Scientist: The target is a nucleotidyltransferase domain-containing protein from Chloroflexota: MRGRRVENAPEGNRLLERQTLLEQELRRVVEALRGSGTQLIVLFGSAARGEIAPWSDLDIIVVLDSELSFIKRLGWLYERIQPRVGLDLLAYTPQEFEAIRQRPFIRQAMEEGKVLYEARSNP

The starting binder is a nanobody, numbered sequentially rather than by an antibody scheme: QVQLQESGGGLVQPGGSLRLSCAASGSSVSDYVMGWYRQPPGKQREWVATILFRGSTYYADSVKGRFAISRDNAKNTVYLQMNDLKPEDTAVYYCNAWDGLTDSWGQGTQVTVSS

Predicted complex (target, then binder):
Amino acid sequence: MRGRRVENAPEGNRLLERQTLLEQELRRVVEALRGSGTQLIVLFGSAARGEIAPWSDLDIIVVLDSELSFIKRLGWLYERIQPRVGLDLLAYTPQEFEAIRQRPFIRQAMEEGKVLYEARSNP
Amino acid sequence: QVQLQESGGGLVQPGGSLRLSCAASGSSVSDYVMGWYRQPPGKQREWVATILFRGSTYYADSVKGRFAISRDNAKNTVYLQMNDLKPEDTAVYYCNAWDGLTDSWGQGTQVTVSS
Repeated sequence: MRGRRVENAPEGNRLLERQTLLEQELRRVVEALRGSGTQLIVLFGSAARGEIAPWSDLDIIVVLDSELSFIKRLGWLYERIQPRVGLDLLAYTPQEFEAIRQRPFIRQAMEEGKVLYEARSNP
Repeated sequence: QVQLQESGGGLVQPGGSLRLSCAASGSSVSDYVMGWYRQPPGKQREWVATILFRGSTYYADSVKGRFAISRDNAKNTVYLQMNDLKPEDTAVYYCNAWDGLTDSWGQGTQVTVSS
């Protein structure tokens, strides 16, 4: 393991460390969620906008097949991910996502968001 | 079903501040994506602010930096702190609870910003 070396301005040191941690966690989350039934994973919020602070967390929308209710689905996903940083997760089935994609908050999140994973399956 | 009651609206001068409250009953605010919307006179209802399950907050561009949404789970209440108010902020303000699929709405509280 390579040790961290931070030689930027004082505030830049903590921000670089946080950015590296968030990037590592994003890769891990994508791998935990990829596979059969996951169609889309989008990062949004401050991390997607590049507005990283030392306390920044991840905000993620995932679209996946699920027979669980919205709340139970979140619990199941948190168990699978075992997040190492703060994580706000919105998890929709494809049908739910189509019904809610025009909500202003969701539109803003998707417009500023970065696609971390997208399945190539046809709609 | 969650029931929502807004309060704290009123008449205020430009540059002033108000804090709106949204008291919830029947369910915990922590089980919802909570938000504020507003309907200006003669216009469609528009989104103002959202607070996610774990506390991340988001704002419409027109209010960013001036408004702050917050949540007090112990009081089962969501707030909207509105600073540096402008005449364009005049509207009926609605609290919203969204479970990811369906919405619950309050009755609204009037905010009037006038010279």

Where do they meet?

Colleague: Every structure and binding effect we discuss is inferred by computation, not observed. The binder's CDR2 loop covers the target's hydrophobic F44, L90 and F105 and its acidic D59 and D88. CDR3 lies against target E96, I100 and R103, while the binder's framework W47 rests on target P104, F105 and Q108.

Scientist: Our baseline is the best design so far, initially this one. Is a variant with V to H at position 33 and L to D at position 101 stronger or weaker?

Colleague: Much weaker, by prediction. In CDR1, H33 packs against target F70 and L90, but binder F53 loses both contacts. In CDR3, D101 gives up leucine's contact with target E96, perhaps through charge repulsion. Either mutation could be responsible.

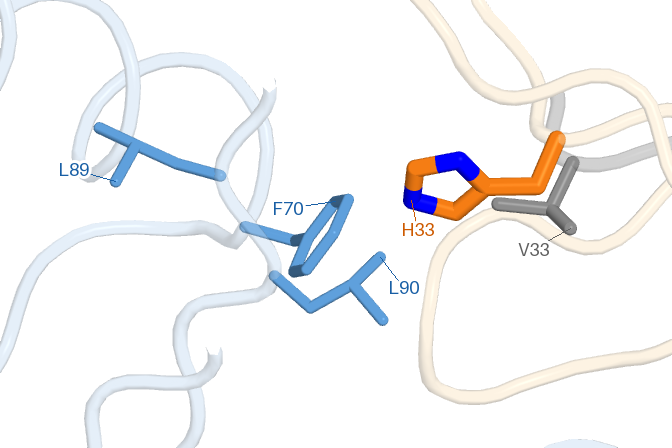
V to H at position 33 near target F70 and L90, with the old side chain gray, the new one orange and target residues blue. In every panel, a dashed line is a polar contact in that particular model; the text goes by what most predictions agree on, which may be fewer bonds.

Scientist: Would S to H at position 56 count as affinity maturation?

Colleague: No, it erodes predicted affinity. This CDR2 serine hydrogen-bonds to target D59 and D88. Histidine bonds to both and also reaches target D57, so the contacts alone don't explain the loss. The ring may fit less comfortably.

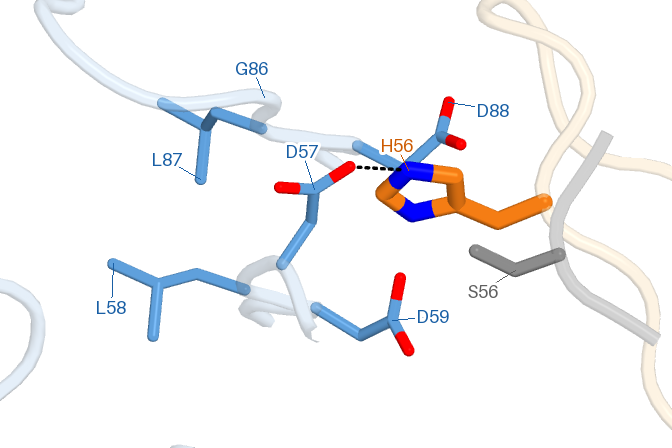
S to H at position 56, with target D57, D59 and D88.

Scientist: If L to V at position 52 were the only difference, would binding stay the same?

Colleague: No, it is predicted to fall sharply. L52 in CDR2 touches target F44, D88, L90 and F105, whereas valine keeps only D88. The shorter side chain apparently cannot reach the hydrophobic patch.

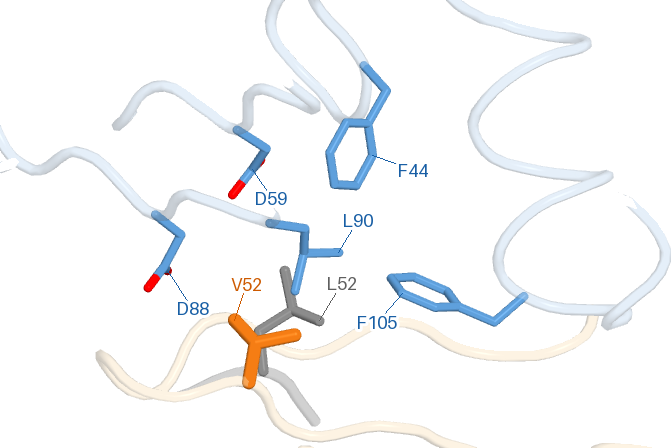
L to V at position 52, with target F44, D88, L90 and F105.

Scientist: Does G to T at position 100 make a stronger or weaker binder?

Colleague: A weaker one, as modelled. The CDR3 glycine only grazes the target, while threonine packs against target F70, Y92 and E96. However, binder R54 loses its hydrogen bond to the backbone of target L87. Adding a side chain may shift how the loops sit.

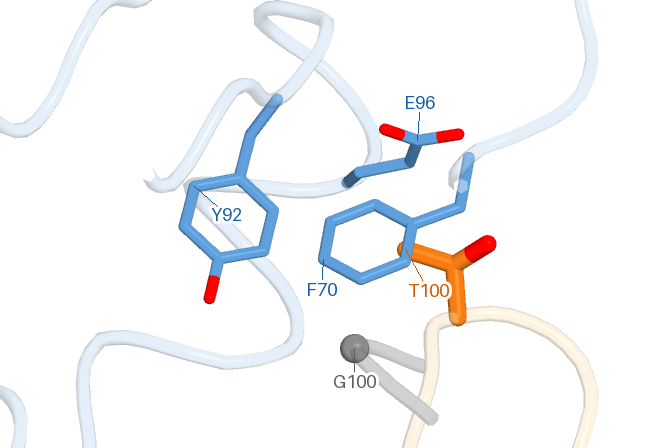
G to T at position 100, with target F70, Y92 and E96.

Scientist: Does S to R at position 56 mature affinity?

Colleague: No, computed affinity drops steeply. Arginine forms salt bridges with target D57 and D59, but serine's hydrogen bond to target D88 goes, and binder L52 leaves target F44. Size seems to matter more here than complementary charge.

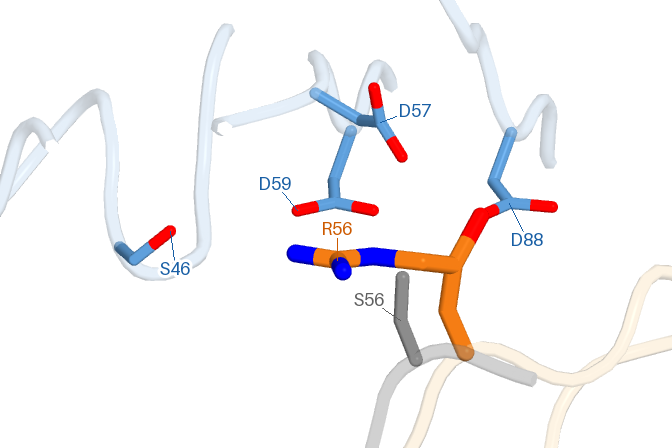
S to R at position 56, with target D57, D59 and D88.

Scientist: With R to S at position 54 and W to E at position 98, would binding hold steady?

Colleague: No, it is expected to decrease greatly. In the baseline, R54 in CDR2 engages target Y78, L87 and D88, and W98 in CDR3 lies against target Y92, I100, R103 and I106. The variant cannot be placed reliably on the target, so its contacts cannot tell us which mutation hurts.

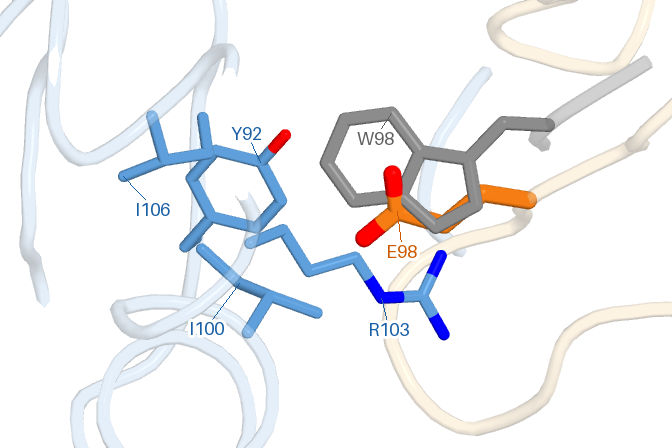
W to E at position 98, with target Y92, I100, R103 and I106.

Scientist: Is Y to W at position 58 stronger or weaker than the baseline?

Colleague: Weaker, in the prediction. Either ring at this CDR2 position covers target F44, G45 and F105, but only tyrosine hydrogen-bonds to target D59. Binder T50 also loses target F105, and binder S56 its bond to target D88. Tyrosine probably suits this boundary between greasy and acidic surfaces.

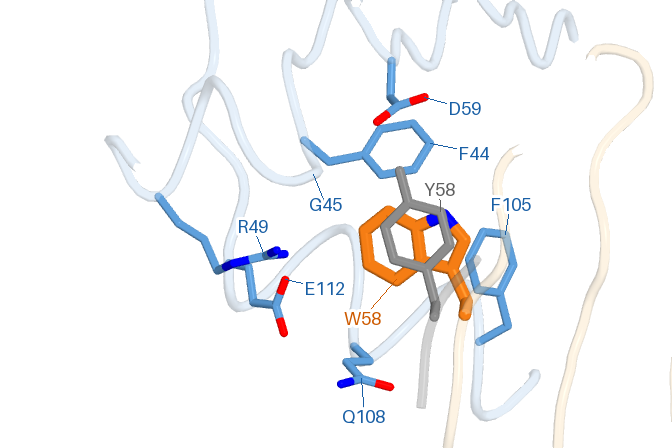
Y to W at position 58, with target F44, G45, D59 and F105.

Scientist: Take R to F at position 54, Y to S at position 59 and L to Y at position 101. Is that affinity-maturing?

Colleague: No, modelled affinity declines. F54 still meets target Y78, but its ring cannot replace arginine's hydrogen bond to target L87. Position 59 in CDR2 only brushes target Q108 either way. Y101 adds contact with target F70 and a hydrogen bond to target E96. The individual effects cannot be separated.

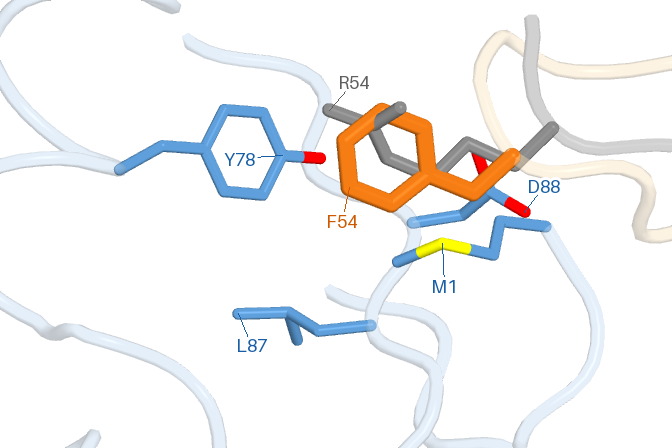
R to F at position 54, with target Y78, L87 and D88.

Scientist: Would N to Y at position 96 alone leave binding unchanged?

Colleague: Yes, predicted binding is about the same. Both residues at this CDR3 position sit at the fringe of target R103. Binder R54 loses its contacts with target Y78 and L87 at no evident cost. The starting design remains the baseline.

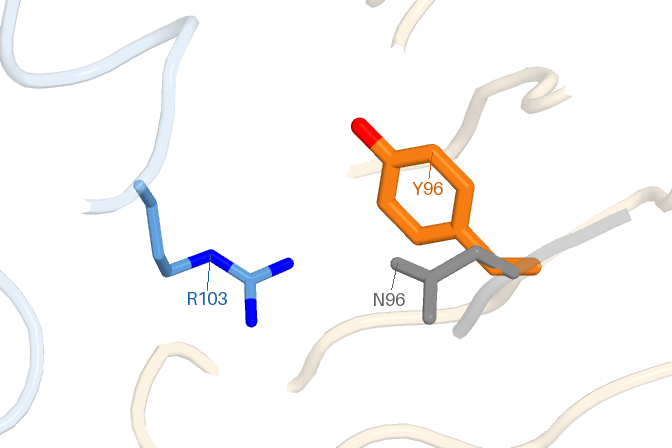
N to Y at position 96, with target R103.

Scientist: Is the variant with F to L at position 53 and L to K at position 101 stronger or weaker?

Colleague: Stronger, by prediction, so both mutations enter the baseline. In CDR2, position 53 trades packing against target F70, L74 and L90 for a backbone hydrogen bond to target D88. K101 loses leucine's hold on target E96, and binder R54 its bond to target L87. The contacts don't readily explain the gain. CDR2 may settle better, or lysine may suit the nearby acid.

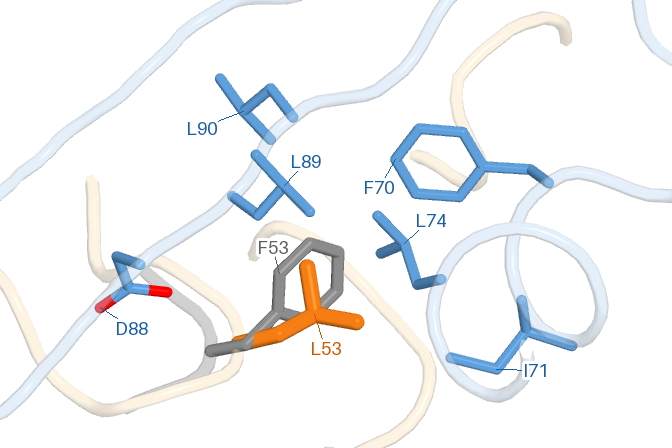
F to L at position 53, with target F70, L74, D88 and L90.

Scientist: On that baseline, would S to I at position 56 mature affinity?

Colleague: No, it severely erodes predicted affinity, and no dependable binding arrangement emerges. Baseline S56 bonds to target D59 and D88 through its hydroxyl, and to D88 through its backbone too. A branched hydrocarbon probably fits poorly between those acids.

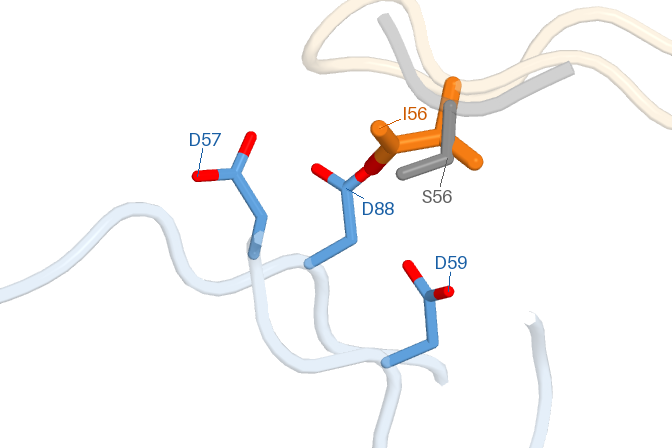
S to I at position 56, with target D57, D59 and D88.

Scientist: If only D to N at position 31 and T to V at position 50 are added, is binding the same?

Colleague: Yes, roughly, as computed. Position 31 in CDR1 still touches target I71, and position 50 in CDR2 still touches target F105, as might be expected from similarly shaped replacements. Binder Y59 gains a backbone hydrogen bond to target Q108 without clear benefit. Neither mutation is kept.

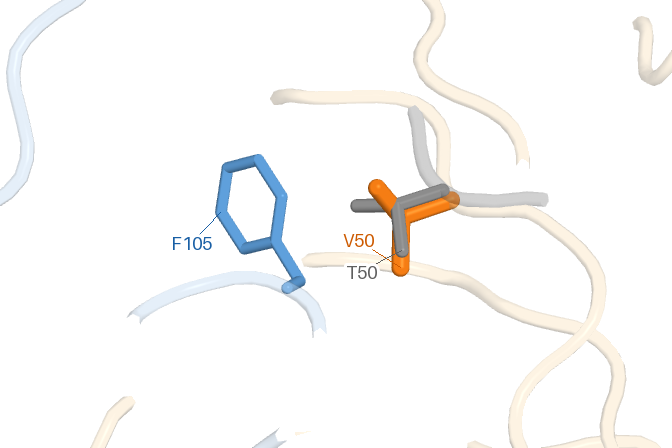
T to V at position 50, with target F105.

Scientist: Is W to E at position 98, by itself, stronger or weaker than the baseline?

Colleague: Stronger, as modelled, and it is carried forward. Tryptophan's broad packing gives way to a salt bridge and close contact with target R103. Binder D103 also packs against that arginine, while binder Y37 and D99 reach target P104 and F70, respectively. Pairing with the positive charge seems worth more than aromatic bulk here.

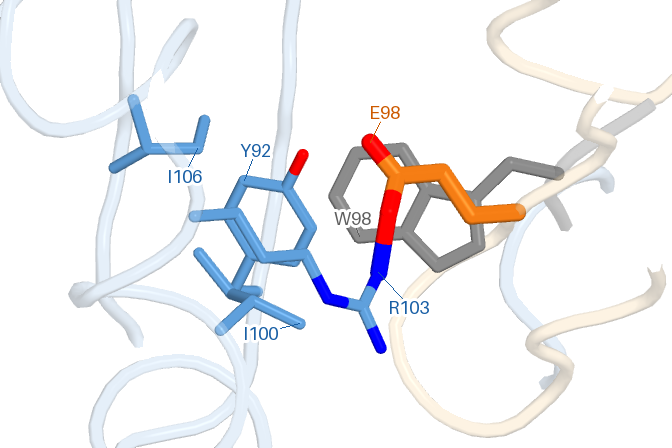
W to E at position 98, with target Y92, I100, R103 and I106.

Scientist: And is R to S at position 54, by itself, affinity-maturing?

Colleague: No, expected affinity falls a long way. Serine hydrogen-bonds to target D88 but lacks arginine's packing against target Y78 and D88. Binder L52 loses target F44 and D88, and binder G55 loses its backbone bond to D88. The long side chain may brace CDR2, which suggests this mutation also hurt the earlier variant pairing it with E98.

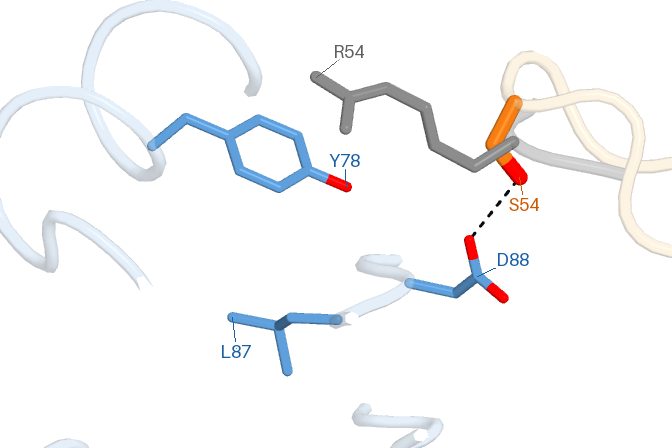
R to S at position 54, with target Y78, L87 and D88.

Scientist: Would binding stay level with V to I at position 33, K to T at position 101 and D to E at position 103?

Colleague: No, it is predicted to increase, and all three join the baseline. I33 packs against target F70 and L90, where valine hardly reaches the surface. T101 keeps the contact with target E96 that lysine has by now made, and adds target I100 and a backbone hydrogen bond to target R103. Binder E103 preserves the salt bridge to that arginine. Nearby, binder L53 moves from target F70 to L74. No single mutation can take the credit.

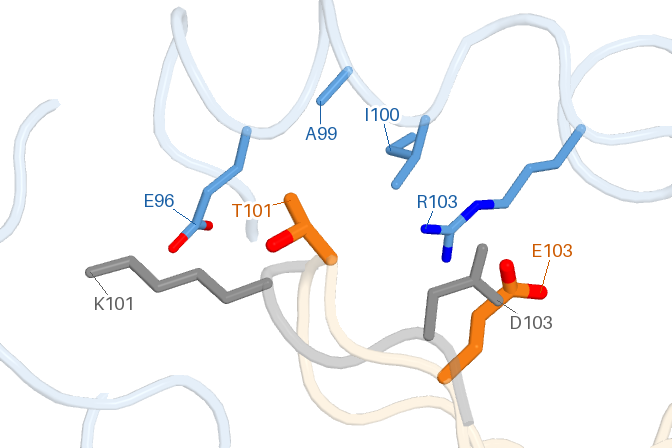
K to T at position 101 and D to E at position 103, with target E96, I100 and R103.

Scientist: Do R to Y at position 54 and S to E at position 56 give a stronger or weaker binder?

Colleague: Far weaker, by prediction. Y54 retains arginine's contacts with target Y78 and D88. E56, though, replaces serine's hydrogen bonds with a negative charge beside target D59 and D88, and binder G55 loses its bond to D88. Repulsion is the likely cause, although the mutations aren't isolated.

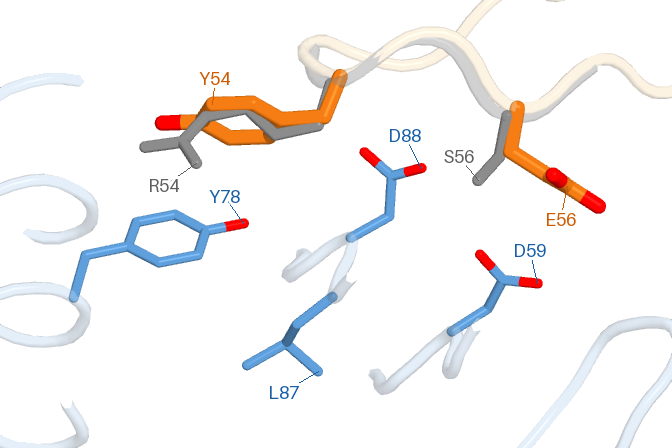
S to E at position 56 and R to Y at position 54, with target D59, Y78 and D88.

Scientist: Would L to T at position 53 with Y to H at position 59 mature affinity?

Colleague: No, computed affinity goes down. T53 still touches target L74 but loses the backbone bond to target D88, while H59, like tyrosine, only skims target Q108. Binder T101 also lets go of target I100 and R103, so the disturbance may spread to CDR3.

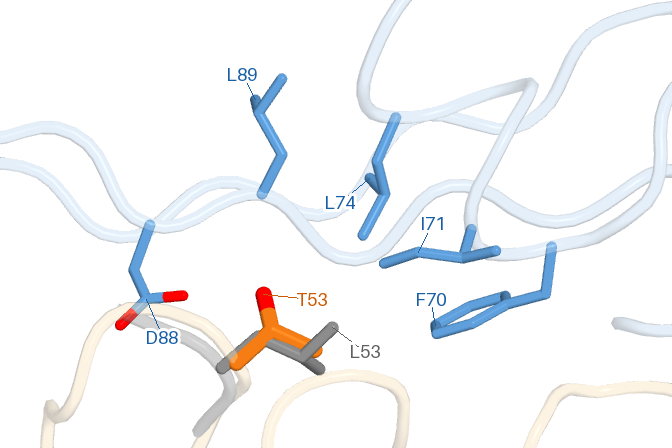
L to T at position 53, with target F70, L74 and D88.

Scientist: Which design comes out best overall?

Colleague: The one carrying I33, L53, E98, T101 and E103. It is predicted to bind far better than the start, with a confidently modelled interface: QVQLQESGGGLVQPGGSLRLSCAASGSSVSDYIMGWYRQPPGKQREWVATILLRGSTYYADSVKGRFAISRDNAKNTVYLQMNDLKPEDTAVYYCNAEDGTTESWGQGTQVTVSS

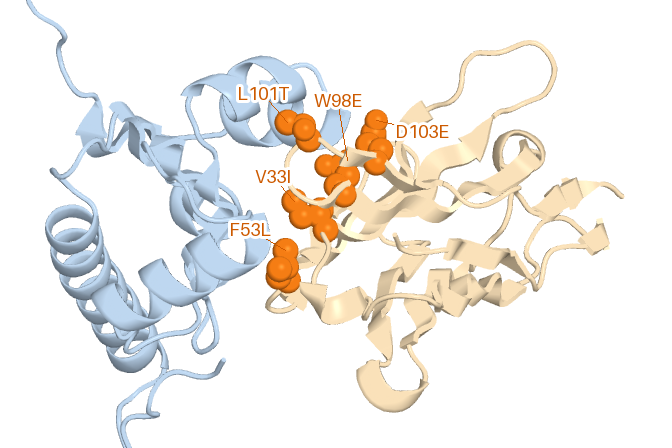
The final complex, with the target pale blue, the binder pale orange and side chains that differ from the start as orange spheres.

Scientist: So what does this target want from a binder?

Colleague: The predictions favor a CDR2 fitted closely around target D59 and D88, with backbone hydrogen bonds to D88 and a small, polar serine at binder position 56. They favor leucine at 52 to reach the hydrophobic patch, arginine at 54 along target Y78, and tyrosine at 58 for both packing and hydrogen bonding. Binder W47 and T50 cover target F105.

In CDR3, they favor acids at 98 and 103 around target R103. Isoleucine at binder position 33, leucine at 53 and threonine at 101 are supported too, though only in combinations. They argue against bulk or negative charge at 56, shortening 52 or 54, tryptophan at 58 and threonine at 100. Extra contacts seem to be of little use when they come at the expense of CDR2's fit.